Side-chain requirements for a minibinder against a bacterial DUF1330 protein

A phenylalanine on a β-strand, with an arginine beside it and another further along, was the most distinctive residue of the site examined here. The target was a bacterial DUF1330 domain-containing protein, and its partner was a helical minibinder of 64 residues. All structures and binding outcomes described below came from computation, and none was measured.

Target sequence: MTAHVSVQIRIKDRAKLKEYASQAPATVAAHGGRFIVRGNVTEVLSGNADLDVVAMIEFPDAETARRWYNSAEYQALIPIREQGADMVFALVEMP

Starting binder sequence: VSERELMTLQAKAIWFGIATEDPELEREAYRIARKVLNAIRDGSYSEEAKKEIAKEAKELLKKQ

The predicted pose of the binder on its target:
């Protein structure tokens, strides 16, 4: 049963984000993930959020999404990720 | 063109669009990422069509 990872992104440093972006895609693809939604946040309709981009990654199942996020190759990118952006990852399971 | 390569190109196109400062390149990246995703999801694409879509994605990525 497919699972999704939502990603909410506030960009801080585009040069650092580019460095993260040069390596992160391969880790997602290696675990069978693919991006199904990507959009710029043009207006926050409710709540107290400062966001630039929202994305959704589809994985074959939730266990696979967890393995990707917790993989050594992805975890190694988190320091540069944090320099480039504030990101919130949420695992979303569908009935 | 392997499915793994298409998935990598799709993810790279998404991130290129997120990171670029050029609005026109952002729009192009989004369009191409969607084309690649469709090639992954739709079993009716020929190998020739997949190669052309992958080539288009690679050309986009050279604009960094």
């Amino acid at each position: 049963m497919t699972a999704h990872v939502s990603v909410q992104i506030r960009i801080k440093d585009r040069a650092k984000l580019k460095e993260y972006a040069s390596q992160a895609p391969a880790t997602v693809a290696a675990h069978g993930g693919r991006f199904i939604v990507r959009g710029n946040v043009t207006e926050v309709l409710s709540g107290n959020a400062d966001l630039d981009v929202v994305a959704m990654i589809e994985f074959p199942d939730a266990e696979t999404a967890r393995r990707w996020y917790n993989s050594a190759e992805y975890q190694a990118l988190i320091p540069i990720r944090e320099q480039g952006a504030d990101m919130v990852f949420a695992l979303v399971e569908m009935p | 063109v392997s499915e793994r390569e298409l998935m990598t190109l799709q993810a790279k196109a998404i991130w290129f669009g997120i990171a670029t400062e050029d609005p026109e390149l952002e729009r192009e990246a989004y369009r191409i990422a969607r084309k690649v995703l469709n090639a992954i999801r739709d079993g009716s694409y020929s190998e020739e069509a997949k190669k052309e879509i992958a080539k288009e994605a690679k050309e986009l990525l050279k604009k960094q």

Each design introduced mutations into the best binder so far, termed the incumbent, and was compared with it. The starting binder had no reliable placement on the target.

The mutation p.Lys12Arg, in the binder's first helix, left predicted binding essentially unchanged. Exchanging one long, positive side chain for another produced no dependable complex, and the starting sequence remained the incumbent.

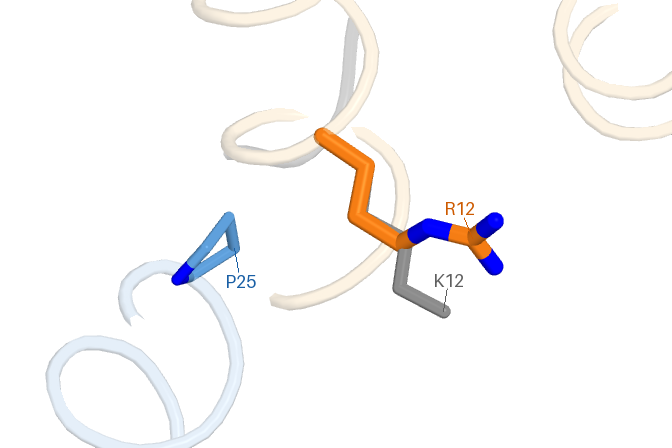
The p.Lys12Arg mutation beside target Pro25, with the old side chain in gray, the new one in orange and the target in blue. The close-ups each come from a single predicted structure, whose polar contacts are dashed; the text follows the consensus of the predictions, so the two can differ.

With p.Ile18Val, further along that helix, the modelled interaction got weaker. Valine kept the branched, nonpolar character of isoleucine with one carbon fewer, but neither binder was placed securely enough for contacts to explain the loss. Ile18 was retained.

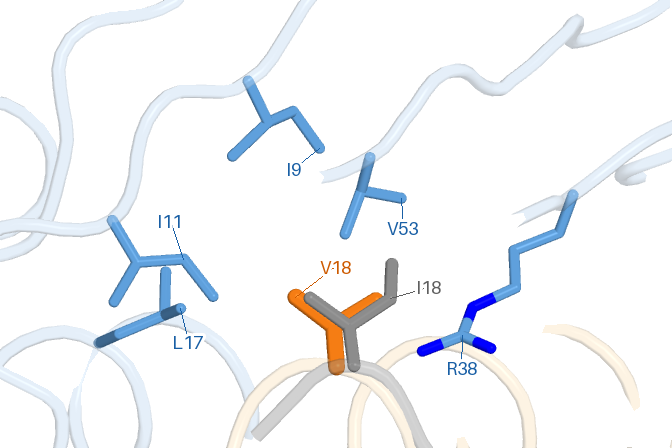
The p.Ile18Val mutation with target Ile9, Ile11, Leu17, Arg38 and Val53.

Combining p.Gln10Asn and p.Ile14Val in the first helix gave a better predicted binder, which became the incumbent. A defined complex now emerged. Binder Asn10 lay against target Phe35 and hydrogen-bonded to its backbone, while Val14, one turn away, packed against target Phe35 and Arg38. The shorter side chains may have let the helix approach the strand, although this design alone could not separate their contributions.

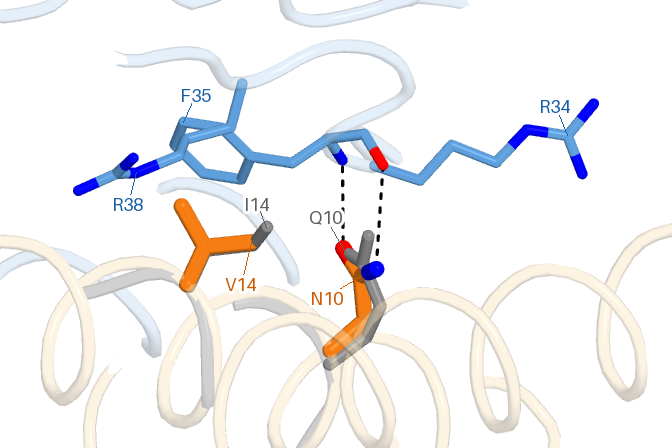
The p.Gln10Asn and p.Ile14Val mutations with target Arg34, Phe35 and Arg38.

In the second helix, p.Val36Leu was predicted to diminish binding and was discarded. Neither side chain made lasting contact with the target, so any effect of the larger leucine was presumably indirect, perhaps through the binder's own packing.

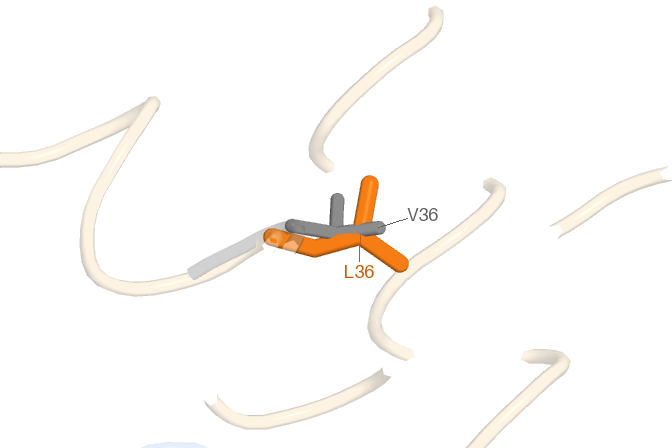
The p.Val36Leu mutation, with no target residue near enough to be drawn.

The design carrying p.Ala33Ser, also in the second helix, was a far better predicted binder and replaced the incumbent. Neither alanine nor serine touched the target consistently. However, the adjacent binder Arg34 gained a hydrogen bond to the backbone of target Ile36. The added hydroxyl may have adjusted how the helix met the strand, but the contacts did not reveal how.

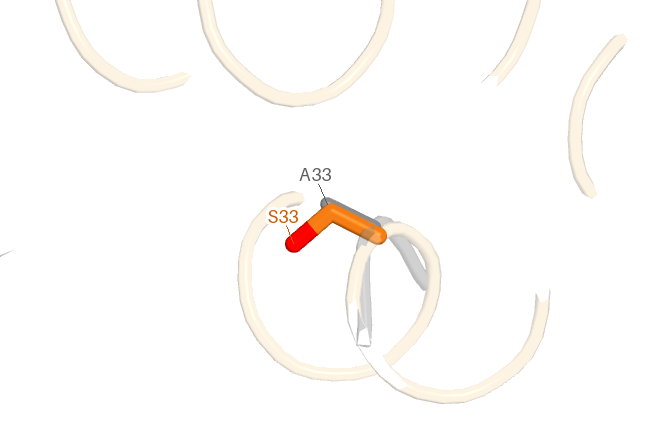
The p.Ala33Ser mutation, with no target residue within drawing range.

Near the start of the first helix, p.Met7Glu was predicted to boost binding and was carried forward. Methionine had rested against target Ala29 and Gly32. Glutamate preserved those contacts while packing against target Arg34 and forming a salt bridge with it. Binder Glu3 also paired with that arginine, whereas binder Leu37 stopped touching it and binder Arg41 no longer held a like charge nearby. A more acidic environment for target Arg34 plausibly accounted for the gain.

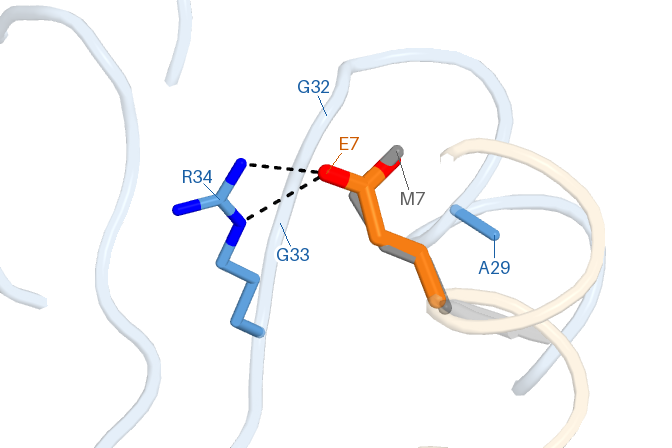
The p.Met7Glu mutation with target Ala29, Gly32, Gly33 and Arg34.

After p.Trp15Phe in the first helix, the modelled interaction was about as strong as before. Tryptophan had contacted a largely hydrophobic patch formed by target Ile9, Leu17, Tyr20, Ala21, Pro25, Phe35 and Met87. The smaller ring lost Ile9, Leu17 and Met87 but reached target Ala24, and binder Ala19 picked up the Leu17 contact. Either aromatic group apparently served, and Trp15 stayed.

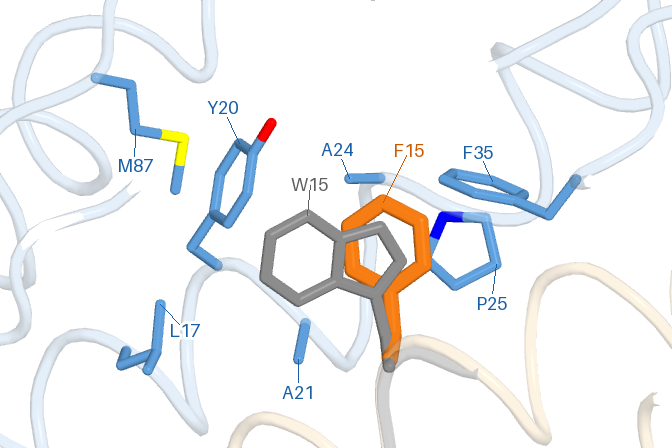
The p.Trp15Phe mutation with target Leu17, Tyr20, Ala21, Ala24, Pro25, Phe35 and Met87.

Introducing p.Arg41Trp into the second helix yielded a far poorer predicted binder, which was set aside. Arginine had only grazed target Ile36 and Glu58, yet with tryptophan the binder lost its defined position. Such light contacts hardly explained the size of the loss, though a rigid, uncharged ring may have fitted badly where a flexible cation had sat.

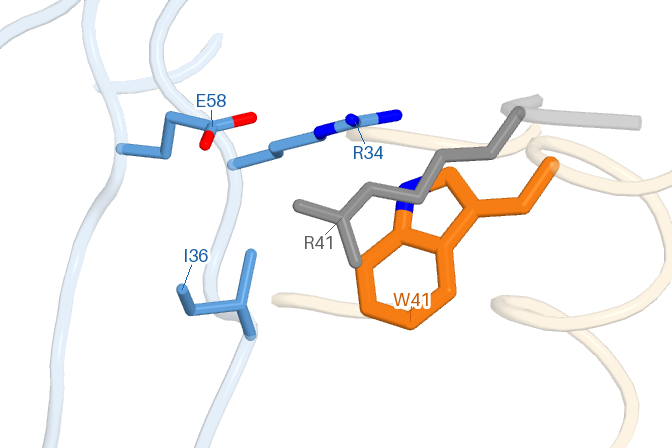
The p.Arg41Trp mutation with target Arg34, Ile36 and Glu58.

With p.Glu26Asp, early in the second helix, the modelled interaction got stronger, and this design became the incumbent. Aspartate kept glutamate's salt bridge to target Arg38 and hydrogen bond to target Asn40, and added a backbone hydrogen bond with Arg38. Binder Tyr30 now lay against that arginine too, while binder Gly17 lost its backbone hydrogen bond to it. The shorter acid seemed to draw Arg38 toward the second helix.

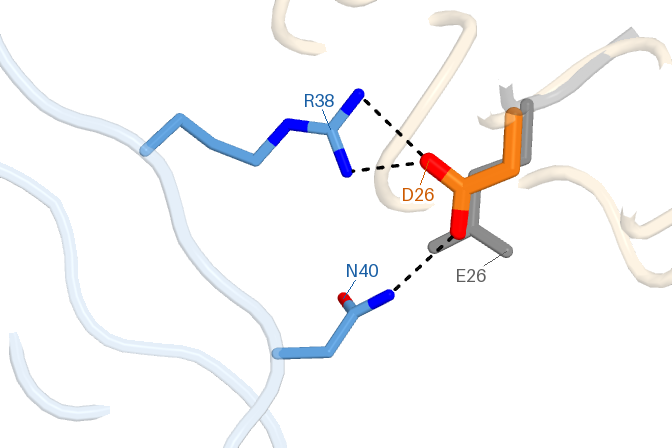
The p.Glu26Asp mutation with target Arg38 and Asn40.

The first-helix mutation p.Val14Asp was predicted to diminish binding greatly and was rejected. Valine had supplied a nonpolar surface against target Phe35 and Arg38, whereas aspartate left no credible complex. The cost of burying a carboxylate beside the aromatic ring probably outweighed any attraction to the arginine.

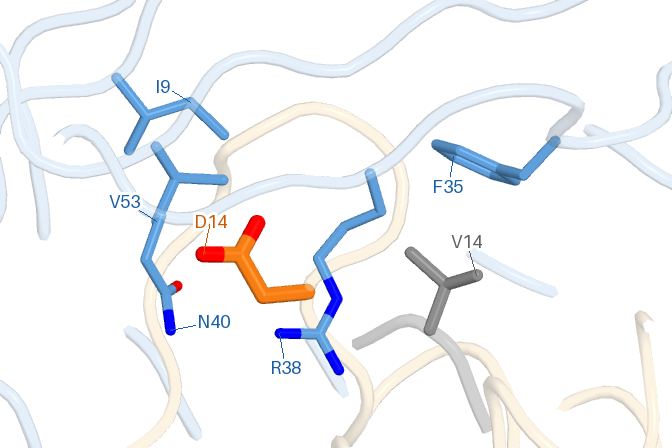
The p.Val14Asp variant laid onto the incumbent's pose, with target Ile9, Phe35, Arg38, Asn40 and Val53.

The reversion p.Asn10Gln made no appreciable difference to predicted binding, so Asn10 remained. Both amides lay against target Phe35 and hydrogen-bonded to its backbone. This tolerance suggested that valine at binder position 14 had mattered more in the earlier double mutation, although the surrounding sequence had since changed.

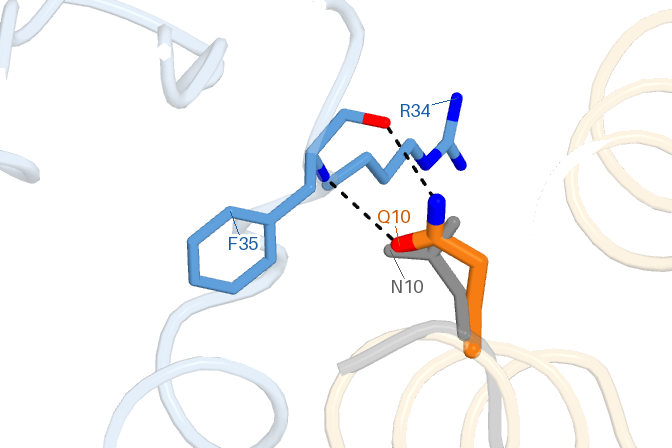
The p.Asn10Gln mutation with target Arg34 and Phe35.

Together, p.Leu37Ile and p.Arg41Trp in the second helix made the modelled interaction much weaker, and neither was kept. Binder residue 37 shifted its contact from target Ile36 to target Arg34. Tryptophan settled against Ile36, giving up the salt bridge that binder Arg41 by then made with target Glu58. Its earlier result alone made tryptophan the likelier cause, though isoleucine could also have contributed.

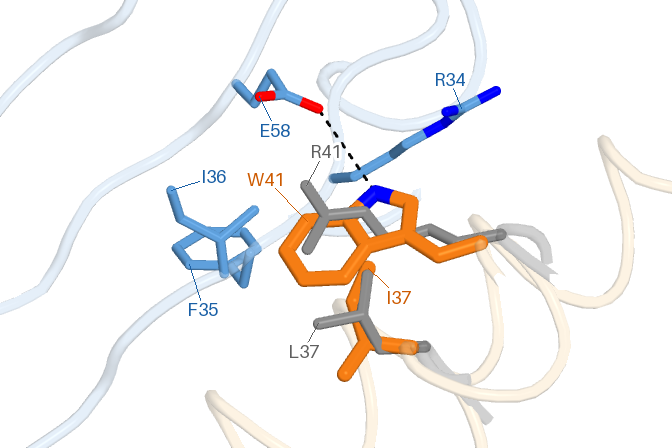
The p.Leu37Ile and p.Arg41Trp mutations with target Arg34, Phe35, Ile36 and Glu58.

At the beginning of the first helix, p.Glu3Leu gave a comparable predicted binder, and the incumbent stood. Leucine merely brushed target Arg34, with which glutamate had formed a salt bridge. That bridge appeared dispensable, perhaps because binder Glu7 already offered the arginine a counter-charge.

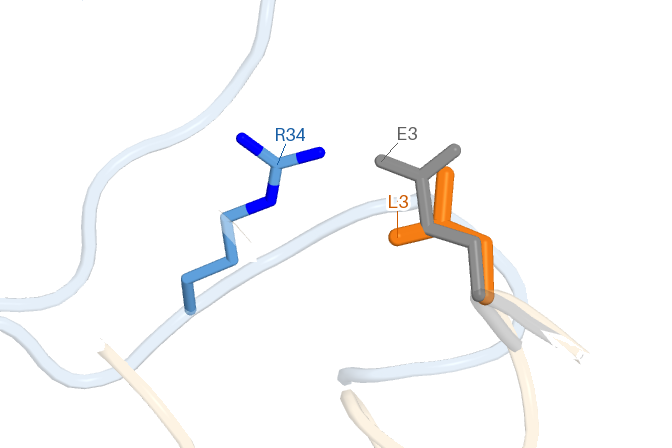
The p.Glu3Leu mutation with target Arg34.

A design with p.Glu7Gln and p.Leu37Met, one in each helix, was a much poorer predicted binder and was dropped. Methionine maintained leucine's contact with target Ile36, and glutamine still touched target Ala29 and Gly32. However, target Arg34 lost its salt bridges to binder positions 7 and 3. Binder Arg41 also left target Glu58 and came against target Arg34, bringing positive charges together. These shifts pointed toward the missing acid, but the two mutations were not tested separately.

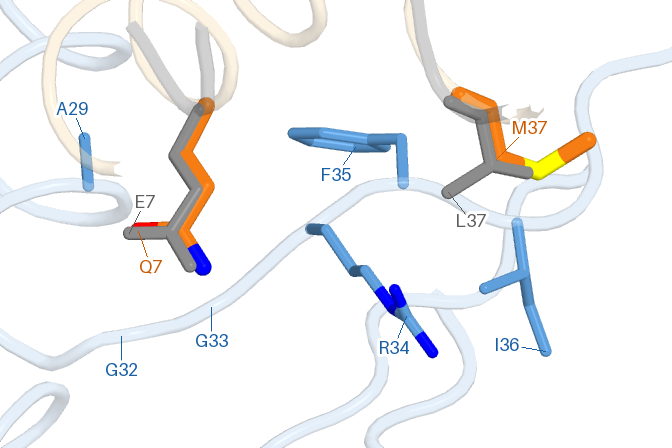
The p.Glu7Gln and p.Leu37Met mutations with target Ala29, Gly32, Arg34 and Ile36.

Predicted binding held steady under the charge reversal p.Glu3Lys, which was not adopted. A like charge near target Arg34 replaced the salt bridge, and binder Leu37 took over from binder Glu7 in packing against that arginine. As with leucine, the result implied that charge mattered little at this position near the helix end.

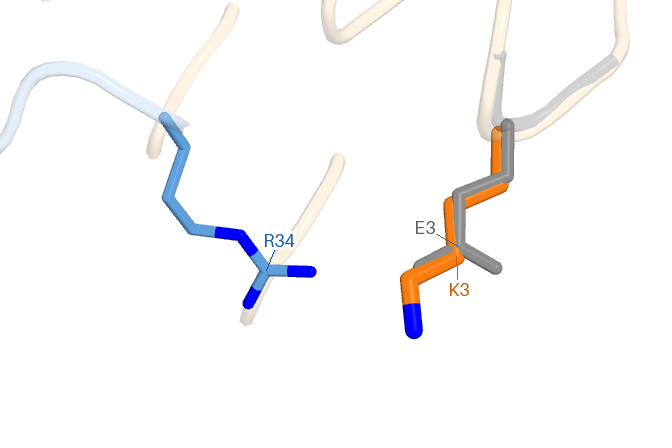
The p.Glu3Lys mutation with target Arg34.

The mutation p.Lys12Gln neither strengthened nor weakened the modelled interaction noticeably, and Lys12 was retained. Glutamine lay against target Pro25 as lysine had, suggesting that this contact needed no charge. Binder Arg4 lost its packing against target Ala29 and its hydrogen bond to that residue's backbone, at no evident net cost.

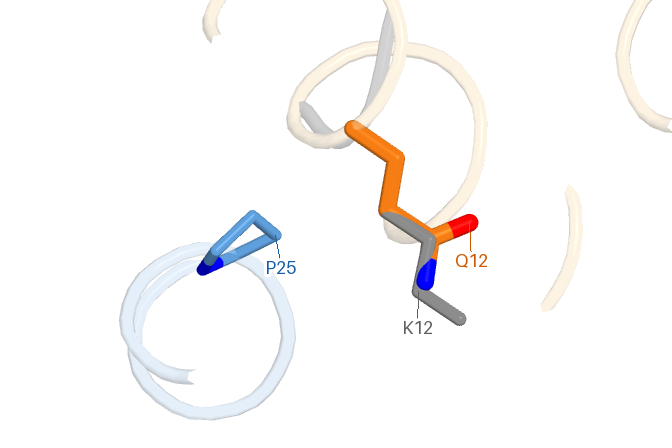
The p.Lys12Gln mutation with target Pro25.

Pairing p.Val14Trp with p.Asp26Tyr was predicted to diminish binding sharply, and both were rejected. The binder could no longer be placed reliably. Tryptophan may have been too bulky for valine's space against target Phe35 and Arg38, and tyrosine lacked the charge that had paired aspartate with Arg38. Either or both could have been responsible.

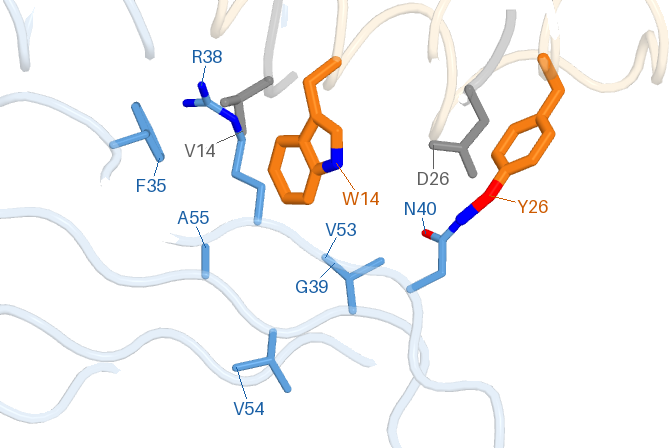
The p.Val14Trp and p.Asp26Tyr mutations with target Phe35, Arg38, Asn40 and Val53.

With p.Ala19Asp, at the end of the first helix, the modelled interaction became far weaker, so alanine stayed. It had packed against target Lys18 and made a backbone hydrogen bond with target Arg14, but the variant had no well-defined binding mode. Despite these basic neighbours, the space was perhaps too tight or too sheltered from water for a carboxylate.

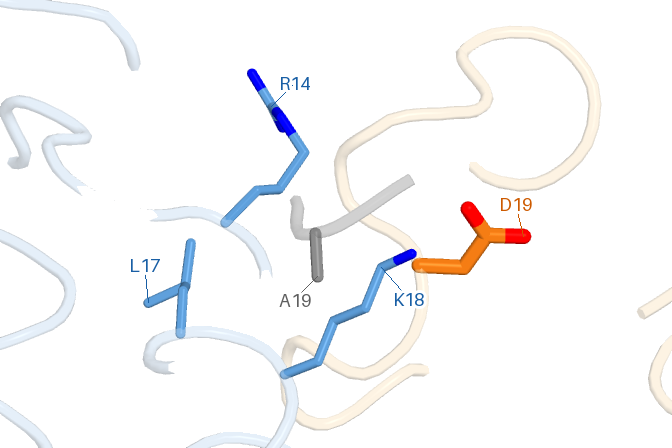
The p.Ala19Asp variant laid onto the incumbent's pose, with target Arg14, Leu17 and Lys18.

In the second helix, p.Arg41Lys produced a roughly equivalent predicted binder and did not displace the incumbent. Lysine preserved the salt bridge to target Glu58. Set beside the tryptophan designs, this suggested that a flexible, positive side chain suited the position.

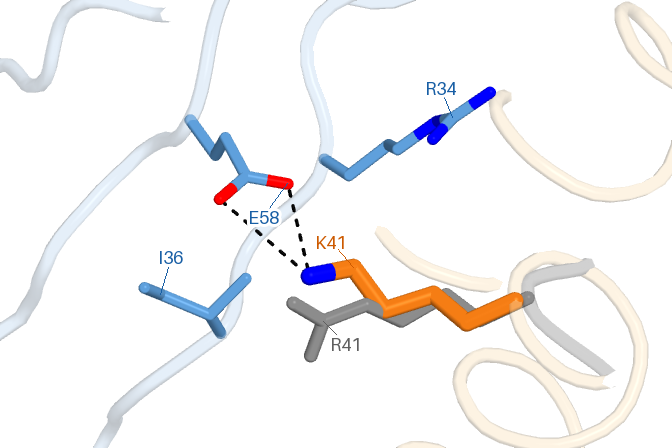
The p.Arg41Lys mutation with target Arg34, Ile36 and Glu58.

The best design overall carried p.Met7Glu, p.Gln10Asn, p.Ile14Val, p.Glu26Asp and p.Ala33Ser. It was a far better predicted binder than the starting sequence, and its interface was modelled with confidence.

Final binder sequence: VSERELETLNAKAVWFGIATEDPELDREAYRISRKVLNAIRDGSYSEEAKKEIAKEAKELLKKQ

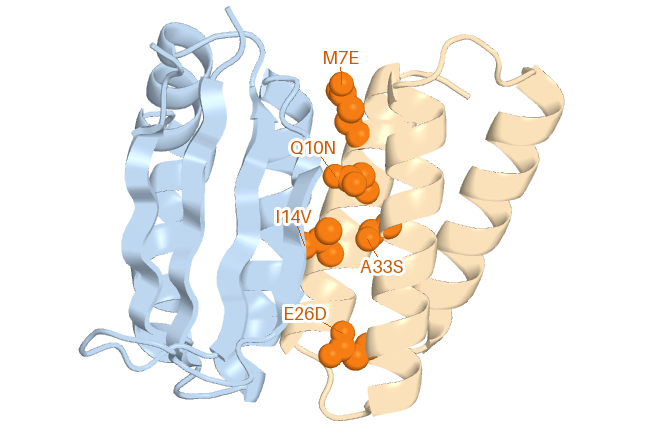
The whole final complex, with the target in pale blue, the binder in pale orange and side chains that differ from the start as orange spheres.

The predictions favored a closely fitted nonpolar centre around target Phe35. This called for a compact valine at binder position 14 and an aromatic ring at 15, either tryptophan or phenylalanine, against target Tyr20, Ala21 and Pro25. Isoleucine at binder position 18 met target Arg38 and Val53, and a small alanine at 19 met target Lys18. Either amide at binder position 10 could hydrogen-bond to the target strand's backbone, as did binder Arg34 once serine occupied position 33.

Around this centre, the predictions favored complementary charges on the binder: glutamate at 7 for target Arg34, aspartate at 26 for target Arg38 and the nearby Asn40, and arginine or lysine at 41 for target Glu58. Binder positions 3 and 12 tolerated the substitutions tried. The predictions disfavored aspartate at 14 or 19, even beside basic target residues, along with tryptophan at 41, leucine at 36 and, in the starting sequence, valine at 18. They also disfavored the combinations of glutamine at 7 with methionine at 37 and of large aromatic rings at 14 and 26, each of which removed an acidic partner from one of the target's arginines.